The target is an NlpC/P60 domain-containing protein from Curtobacterium.

Target sequence: MAPAPSSPSKAAGAISYARGQLGEAYVLGGAGPTTWDCSGLVMMAYSSQGIATGGHNVVWQYNYFKSIGRLVPLSQRQPGDILFYSSNGTASGAYHDSIVTSYGTMVEAARPGVGVVERAIWLPNQLMPYVARPSGSL

Starting nanobody, numbered sequentially along the chain: EVQLVESGGGLVQPGGSLRLSCAASGYTVSNLEHGWYRQAPGKGREFVAAILYGGATAYADSVKGRFTISRDNSKNTVYLQMNSLRAEDTAVYYCAAYRGPGPYADYWGQGTQVTVSS

The predicted pose of the binder on its target:
Amino acid sequence: MAPAPSSPSKAAGAISYARGQLGEAYVLGGAGPTTWDCSGLVMMAYSSQGIATGGHNVVWQYNYFKSIGRLVPLSQRQPGDILFYSSNGTASGAYHDSIVTSYGTMVEAARPGVGVVERAIWLPNQLMPYVARPSGSL
Amino acid sequence: EVQLVESGGGLVQPGGSLRLSCAASGYTVSNLEHGWYRQAPGKGREFVAAILYGGATAYADSVKGRFTISRDNSKNTVYLQMNSLRAEDTAVYYCAAYRGPGPYADYWGQGTQVTVSS
Repeated sequence: MAPAPSSPSKAAGAISYARGQLGEAYVLGGAGPTTWDCSGLVMMAYSSQGIATGGHNVVWQYNYFKSIGRLVPLSQRQPGDILFYSSNGTASGAYHDSIVTSYGTMVEAARPGVGVVERAIWLPNQLMPYVARPSGSL
Repeated sequence: EVQLVESGGGLVQPGGSLRLSCAASGYTVSNLEHGWYRQAPGKGREFVAAILYGGATAYADSVKGRFTISRDNSKNTVYLQMNSLRAEDTAVYYCAAYRGPGPYADYWGQGTQVTVSS
């Protein structure tokens, strides 16, 4: 069952959850409570708001939101949207994701040693041309 | 071609300081992300510090408060200031550069030896 369209408060709740994890370690396969990988952080941030994300895998998350019609052009991204990075511009090459916190910033579980950080969005040429909007269409 | 060249290592007494330099060529340091790693004899390479695109920094718990990563864009160089050195900091220190997200660095330097011994 597709989740009901949500308000900006659910997007804000997911962001607040992710920000609560700032400084925690990156461990591949991590989905909390104290260690995270990129898709584990995304999954648990939205799980805290009762919103499914398709599972603990970047490609599954992208394809899930595609299948329920929740992809939005990257240029129209808003806080709470999920950014996807791809090695080849397609879903099968997607390897990293994050949660938008402003038009130019994101929160992510970045990589081992760095952990969960909020930082400037970088490498726009590797971003998928769509973000996911888990809280519904606008 | 991209090169990273570390310098500034040497022998130092416990409690001492060193500044390591990572001179980059073939790219502009402000365009990539960087890290310092170290490898002691018989151990795997371990994370020390990172400087992210936009200037945010991260440190291993074992070096927090003692080490500072920085960059000087005008010299195309990344630094690691190491204070309050301990015997446990003895290692070869490597500079690394990242072209994108993910756990693997794209470029590595050849390393510089730091030895902390009385």

All structures and binding effects described here were computed, and none was measured in an experiment.

The first design carried Leu32→Tyr + Ala56→Val. Leu32, in the nanobody's CDR1 loop, only grazed the target's Trp122, and Ala56, in CDR2, had no steady contact. The pair gave a large predicted gain and became the working design. Tyr32 still only grazed Trp122, but Val56 packed against the target's Arg119, while the binder's Leu52 lost contact with Val117. Valine's branched side chain may have covered the nonpolar stem of the arginine, though neither mutation was tested alone.

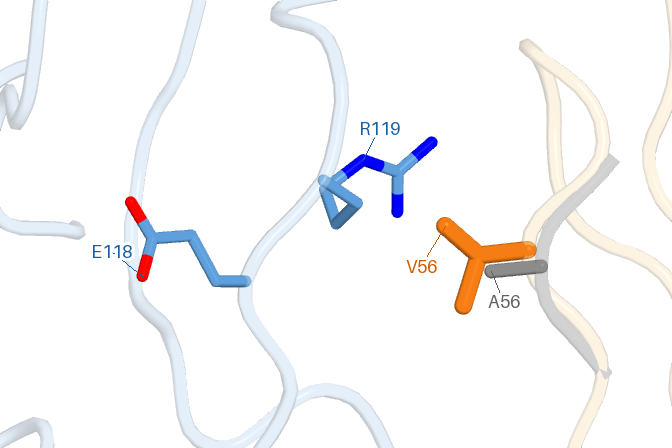
Ala56→Val beside Glu118 and Arg119, with the old side chain gray, the new one orange and target residues blue. In every panel, a dashed line is a polar contact in that particular model; only those that persist from model to model count as bonds in the text.

Glu33→Met + Pro103→Ile came next. Glu33, in CDR1, formed salt bridges with the target's Arg111 and Arg119 and leaned on Trp122, while Pro103, in CDR3, rested on the target's Pro112. The calculation strongly disfavored the pair and gave no reliable binding pose. Methionine cannot form salt bridges and isoleucine lacks proline's rigidity, so either could have been responsible.

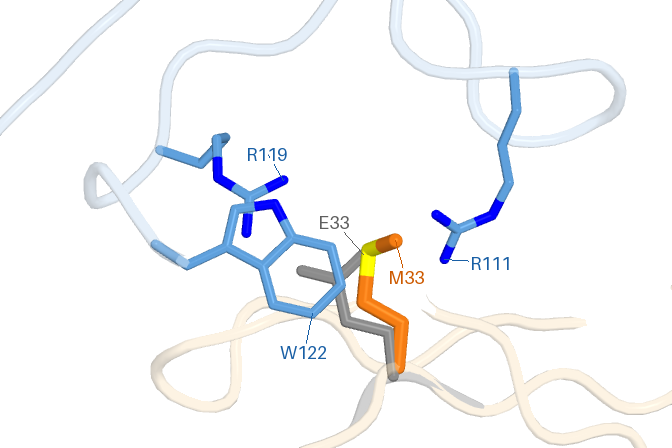
Glu33→Met laid onto the earlier pose, with the target's Arg111, Arg119 and Trp122.

Glu33→Tyr changed the same arginine-bridging residue on its own. It was predicted to be highly deleterious, and the nanobody could not be placed with confidence. An aromatic ring can stack against arginine, but here that apparently could not substitute for a negative charge between two positive ones.

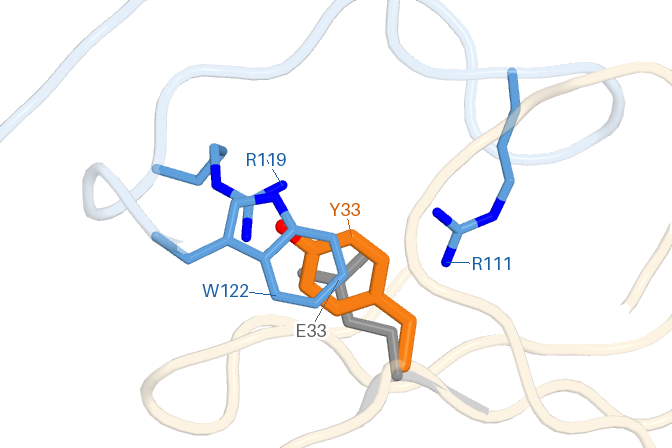
Glu33→Tyr superimposed on the earlier pose, near the target's Arg111, Arg119 and Trp122.

Gly102→Glu added a side chain in CDR3, where glycine had only brushed the target's His96, Ala110 and Arg111. This design underperformed in silico. Glu102 packed on the target's Tyr95 without forming a salt bridge. Leu52 regained Val117, but the binder's Pro101 lost Trp122, suggesting that the loop needed glycine's small size or flexibility to sit well.

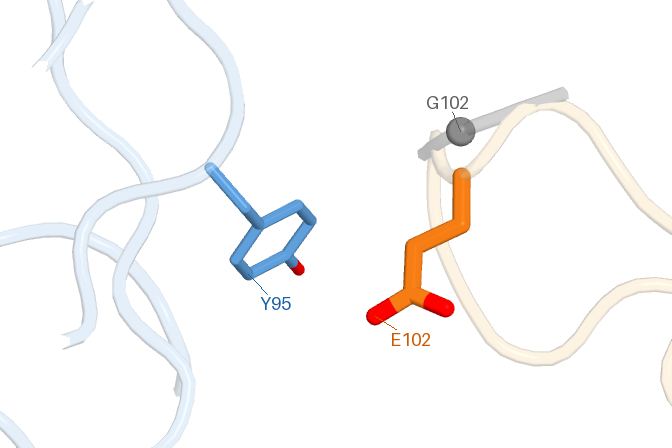
Gly102→Glu next to the target's Tyr95.

Tyr53→Arg replaced a CDR2 residue that packed on the target's Trp122 and shared a backbone hydrogen bond with Arg119. The result was a large predicted loss, with no dependable pose. The mutation probably sacrificed useful ring packing while bringing positive charge close to a target arginine.

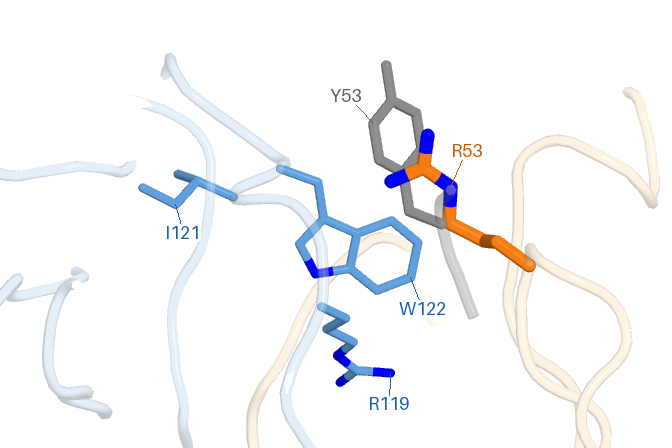
Tyr53→Arg with the target's Arg119, Ile121 and Trp122.

Tyr53→Asp + Pro103→Phe put an acid at that Trp122 and Arg119 contact and a bulky ring where proline had met the target's Pro112. The design fell far short in silico, and its placement was uncertain. Aspartate offers little surface to a tryptophan, although phenylalanine could also have distorted CDR3.

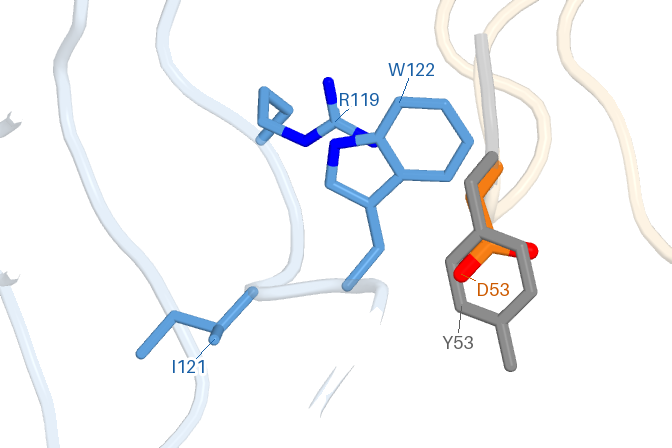
Tyr53→Asp near the target's Arg119, Ile121 and Trp122.

Glu33→Tyr + Tyr98→Phe altered both the salt-bridging glutamate and a CDR3 tyrosine that lay against the target's Arg111. The combination was strongly disfavored by the calculation, which settled on no convincing pose. Since Glu33→Tyr had done the same alone, this said little about whether Tyr98 needed its hydroxyl.

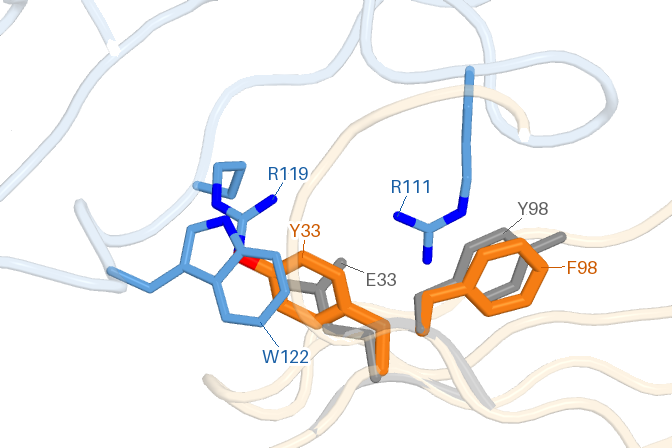
Glu33→Tyr + Tyr98→Phe laid onto the earlier pose, with the target's Arg111, Arg119 and Trp122.

Tyr53→Lys exchanged the ring on the target's Trp122 for a flexible, positively charged chain. It was predicted to be very deleterious, again without a trustworthy pose. As with arginine, lost packing and repulsion from Arg119 were plausible causes.

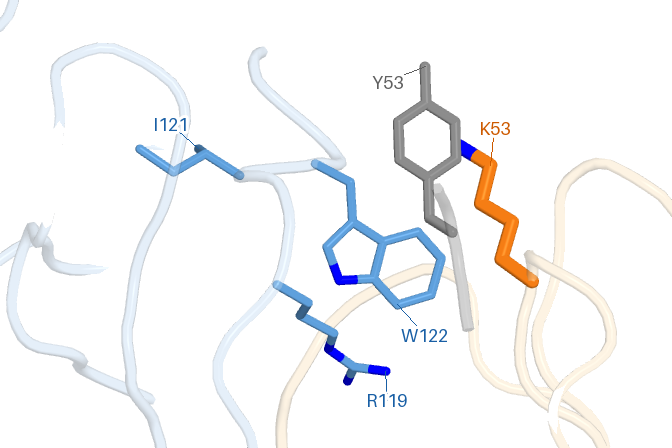
Tyr53→Lys beside the target's Arg119, Ile121 and Trp122.

Arg99→Tyr + Pro101→Val changed two CDR3 residues. Arg99 skimmed the target's Trp122, Leu123 and Gln126, whereas Pro101 packed on Tyr85, Tyr95, His96 and Trp122. The pair was predicted to be neutral and was not kept. Val101 retained proline's partners, and Tyr99 only skimmed Leu123 and Gln126. One small nonpolar residue seemed to serve about as well as another at 101, unless opposing effects canceled.

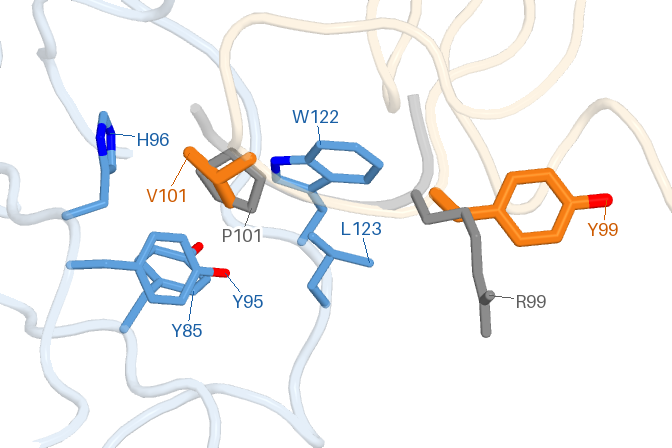
Arg99→Tyr + Pro101→Val with the target's Tyr85, Tyr95, His96, Trp122 and Leu123.

Tyr53→Phe + Ala58→Ile removed the hydroxyl from the ring on the target's Trp122 and enlarged a CDR2 alanine that touched Val114. A large predicted loss followed. Phe53 kept Trp122 but lost the hydrogen bond with Arg119, and Ile58 reached both Val114 and Val117. The binder's Gly102 gained a backbone hydrogen bond with Ala110, and Pro103 met the target's Tyr26, but Val56 left Arg119 and Pro101 left Tyr95. The nanobody appeared to have shifted, so added contacts did not mean a better fit.

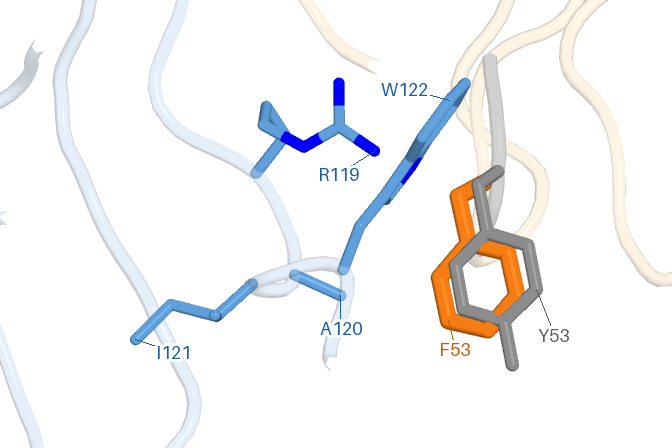
Tyr53→Phe among the target's Arg119, Ala120, Ile121 and Trp122.

Ala58→Asn placed a polar amide where alanine met the target's Val114. It underperformed badly in silico. Asn58 still touched Val114, but Val56 again lost Arg119 and Pro101 again lost Tyr95. Because the same contacts vanished with isoleucine and with asparagine, extra bulk at 58 was a likely common cause.

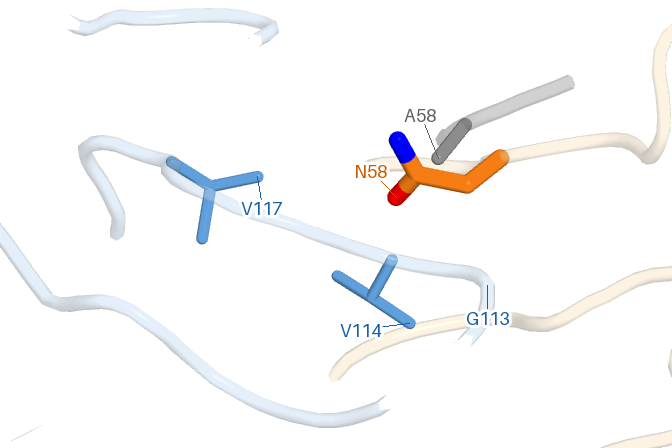
Ala58→Asn facing the target's Gly113, Val114 and Val117.

Pro101→Tyr enlarged the CDR3 residue that sat against the target's Tyr85, Tyr95, His96 and Trp122. It was predicted to be beneficial and joined the working design. Tyr101 kept those partners, extended to Glu108, Ala110 and Leu123, and hydrogen-bonded with Glu108 and Trp122. Leu52 also recovered Val117. Tyrosine probably filled an aromatic pocket that proline and valine had only partly occupied, while supplying a polar group for hydrogen bonding.

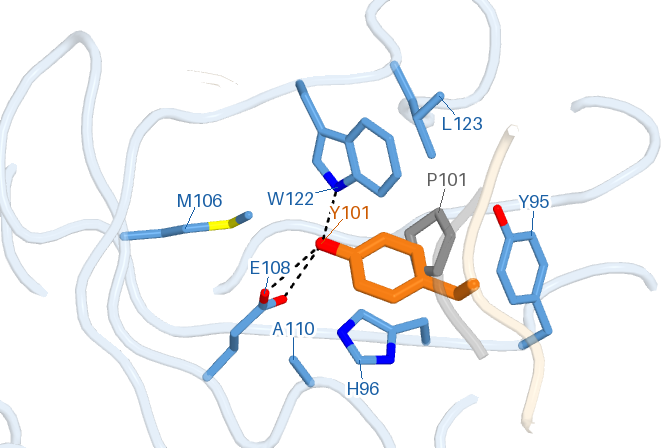
Pro101→Tyr among the target's Tyr95, His96, Glu108, Ala110, Trp122 and Leu123.

Tyr53→His + Gly102→Glu followed. In the updated working design, Tyr53 packed on the target's Ala120 and Trp122, and Gly102 lightly touched Arg111. The calculation disfavored the pair. His53 kept Trp122 and made a backbone hydrogen bond with Arg119 but gave up Ala120. Glu102 found no steady partner, and the binder's Glu33 gained packing on Arg111. Gly102→Glu had already been a predicted loss alone, so histidine's share was unclear.

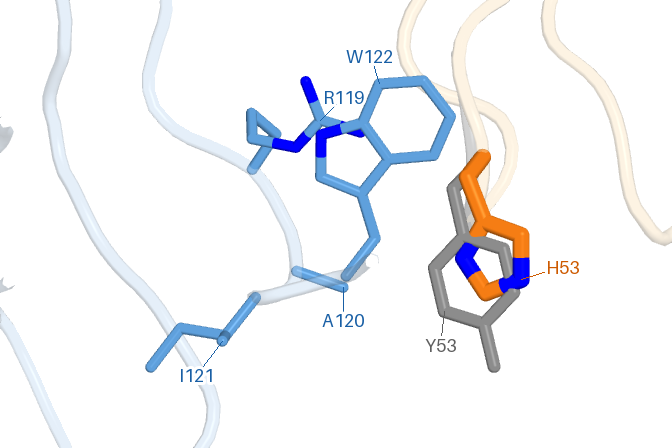
Tyr53→His with the target's Arg119, Ala120, Ile121 and Trp122.

Val56→Ala + Gly100→Lys shortened the valine on the target's Arg119 and added a charged chain at a CDR3 glycine that grazed Arg111, Trp122 and Leu123. This brought a large predicted loss and no reliable pose. Lysine may have been crowded or repelled by Arg111, and the loss of valine's packing may have contributed.

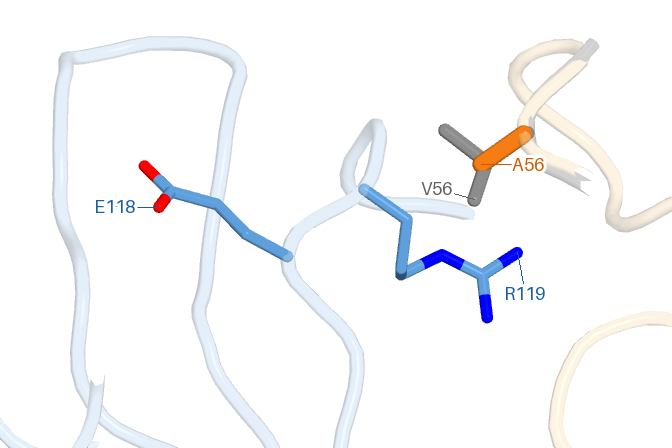
Val56→Ala laid onto the earlier pose, near the target's Glu118 and Arg119.

Gly100→Leu + Tyr101→Ile changed that same glycine and the tyrosine hydrogen-bonded to the target's Glu108 and Trp122. The design underperformed in silico. Leu100 made only glancing contact with Trp122, Leu123 and Gln126. Ile101 still packed on Tyr85, Tyr95, His96, Trp122 and Leu123, but lost Glu108, Ala110 and the hydrogen bonds. This was consistent with the pocket preferring tyrosine's reach and hydroxyl, though leucine's effect could not be separated.

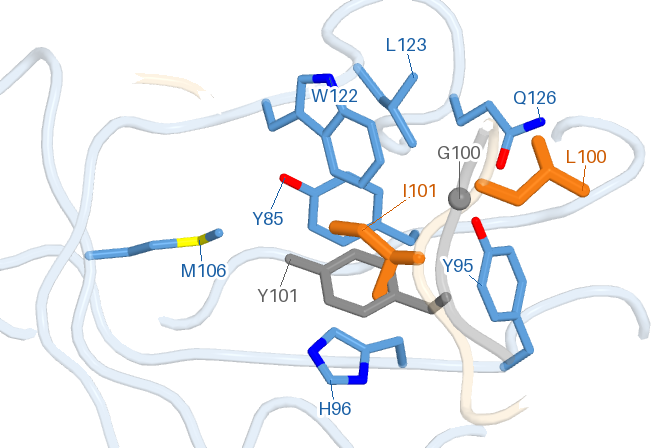
Gly100→Leu + Tyr101→Ile with the target's Tyr85, Tyr95, His96, Trp122, Leu123 and Gln126.

Tyr53→Asp + Gly54→Asn altered neighbors in CDR2, where the tyrosine lay on the target's Ala120 and Trp122 and the glycine just reached Ala120. The pair was predicted to be highly deleterious and could not be positioned confidently. Both designs with Asp53 had now behaved this way, pointing toward the missing ring, although each carried a second mutation.

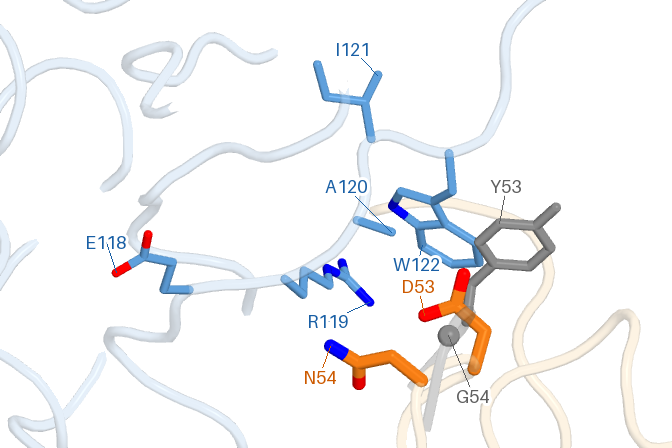
Tyr53→Asp + Gly54→Asn along the target's strand and loop from Glu118 to Trp122.

Tyr98→Ser removed the CDR3 ring that packed against the target's Arg111. The calculation strongly disfavored it and produced no credible pose. Serine kept a hydroxyl but was probably too short to support the arginine, which suggested that the ring mattered.

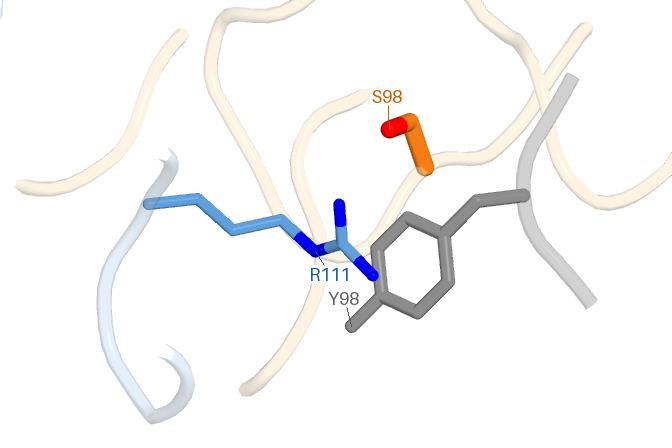
Tyr98→Ser beside the target's Arg111.

Glu33→Asp + Tyr104→Ser shortened the acid bridging the target's Arg111 and Arg119 and trimmed a CDR3 residue with no steady target contact. The pair outperformed the working design in silico and was kept. Asp33 preserved both salt bridges and packed on Arg111 and Trp122, while Ser104 remained out of contact. The binder's Tyr32 now packed on Trp122, Tyr53 reached Ile121, and Arg99 gained a backbone hydrogen bond with Gln126, although Leu52 lost Val117. The shorter acid may have let the loops settle closer, but an indirect effect of Ser104 was also possible.

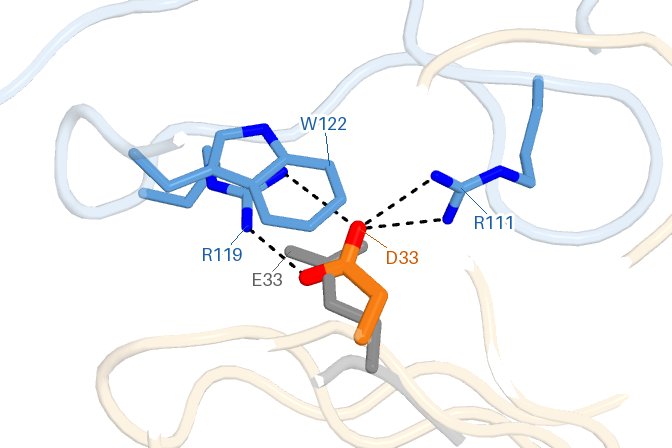
Glu33→Asp with the target's Arg111, Arg119 and Trp122.

That design was the best overall, carrying Leu32→Tyr + Glu33→Asp + Ala56→Val + Pro101→Tyr + Tyr104→Ser. It showed a large predicted gain over the starting nanobody, with a confidently modeled interface.

Final sequence: EVQLVESGGGLVQPGGSLRLSCAASGYTVSNYDHGWYRQAPGKGREFVAAILYGGVTAYADSVKGRFTISRDNSKNTVYLQMNSLRAEDTAVYYCAAYRGYGPSADYWGQGTQVTVSS

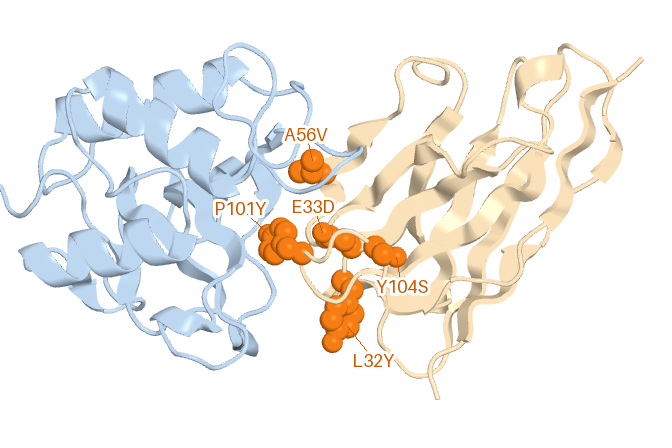
The whole final complex, with the target pale blue, the binder pale orange and the side chains that differ from the start as orange spheres.

Against this target, the predictions favored a binder with an acid at position 33 to pair with Arg111 and Arg119, and tyrosine at 101 to fill the pocket around Tyr85, Tyr95, His96 and Trp122 and hydrogen-bond with Glu108. They also favored keeping the binder's Tyr53 against Trp122 and Tyr98 against Arg111. A small alanine suited position 58, facing the target's Val114, and the best design had valine at 56 against Arg119 and tyrosine at 32 against Trp122, though those two were introduced together.

The predictions argued against removing the charge at 33, putting a charged residue at 53, enlarging 58 or stripping the ring from 98. Glutamate at 102 was disfavored, as were both designs that replaced Gly100, so the CDR3 glycines flanking Tyr101 appeared best left alone.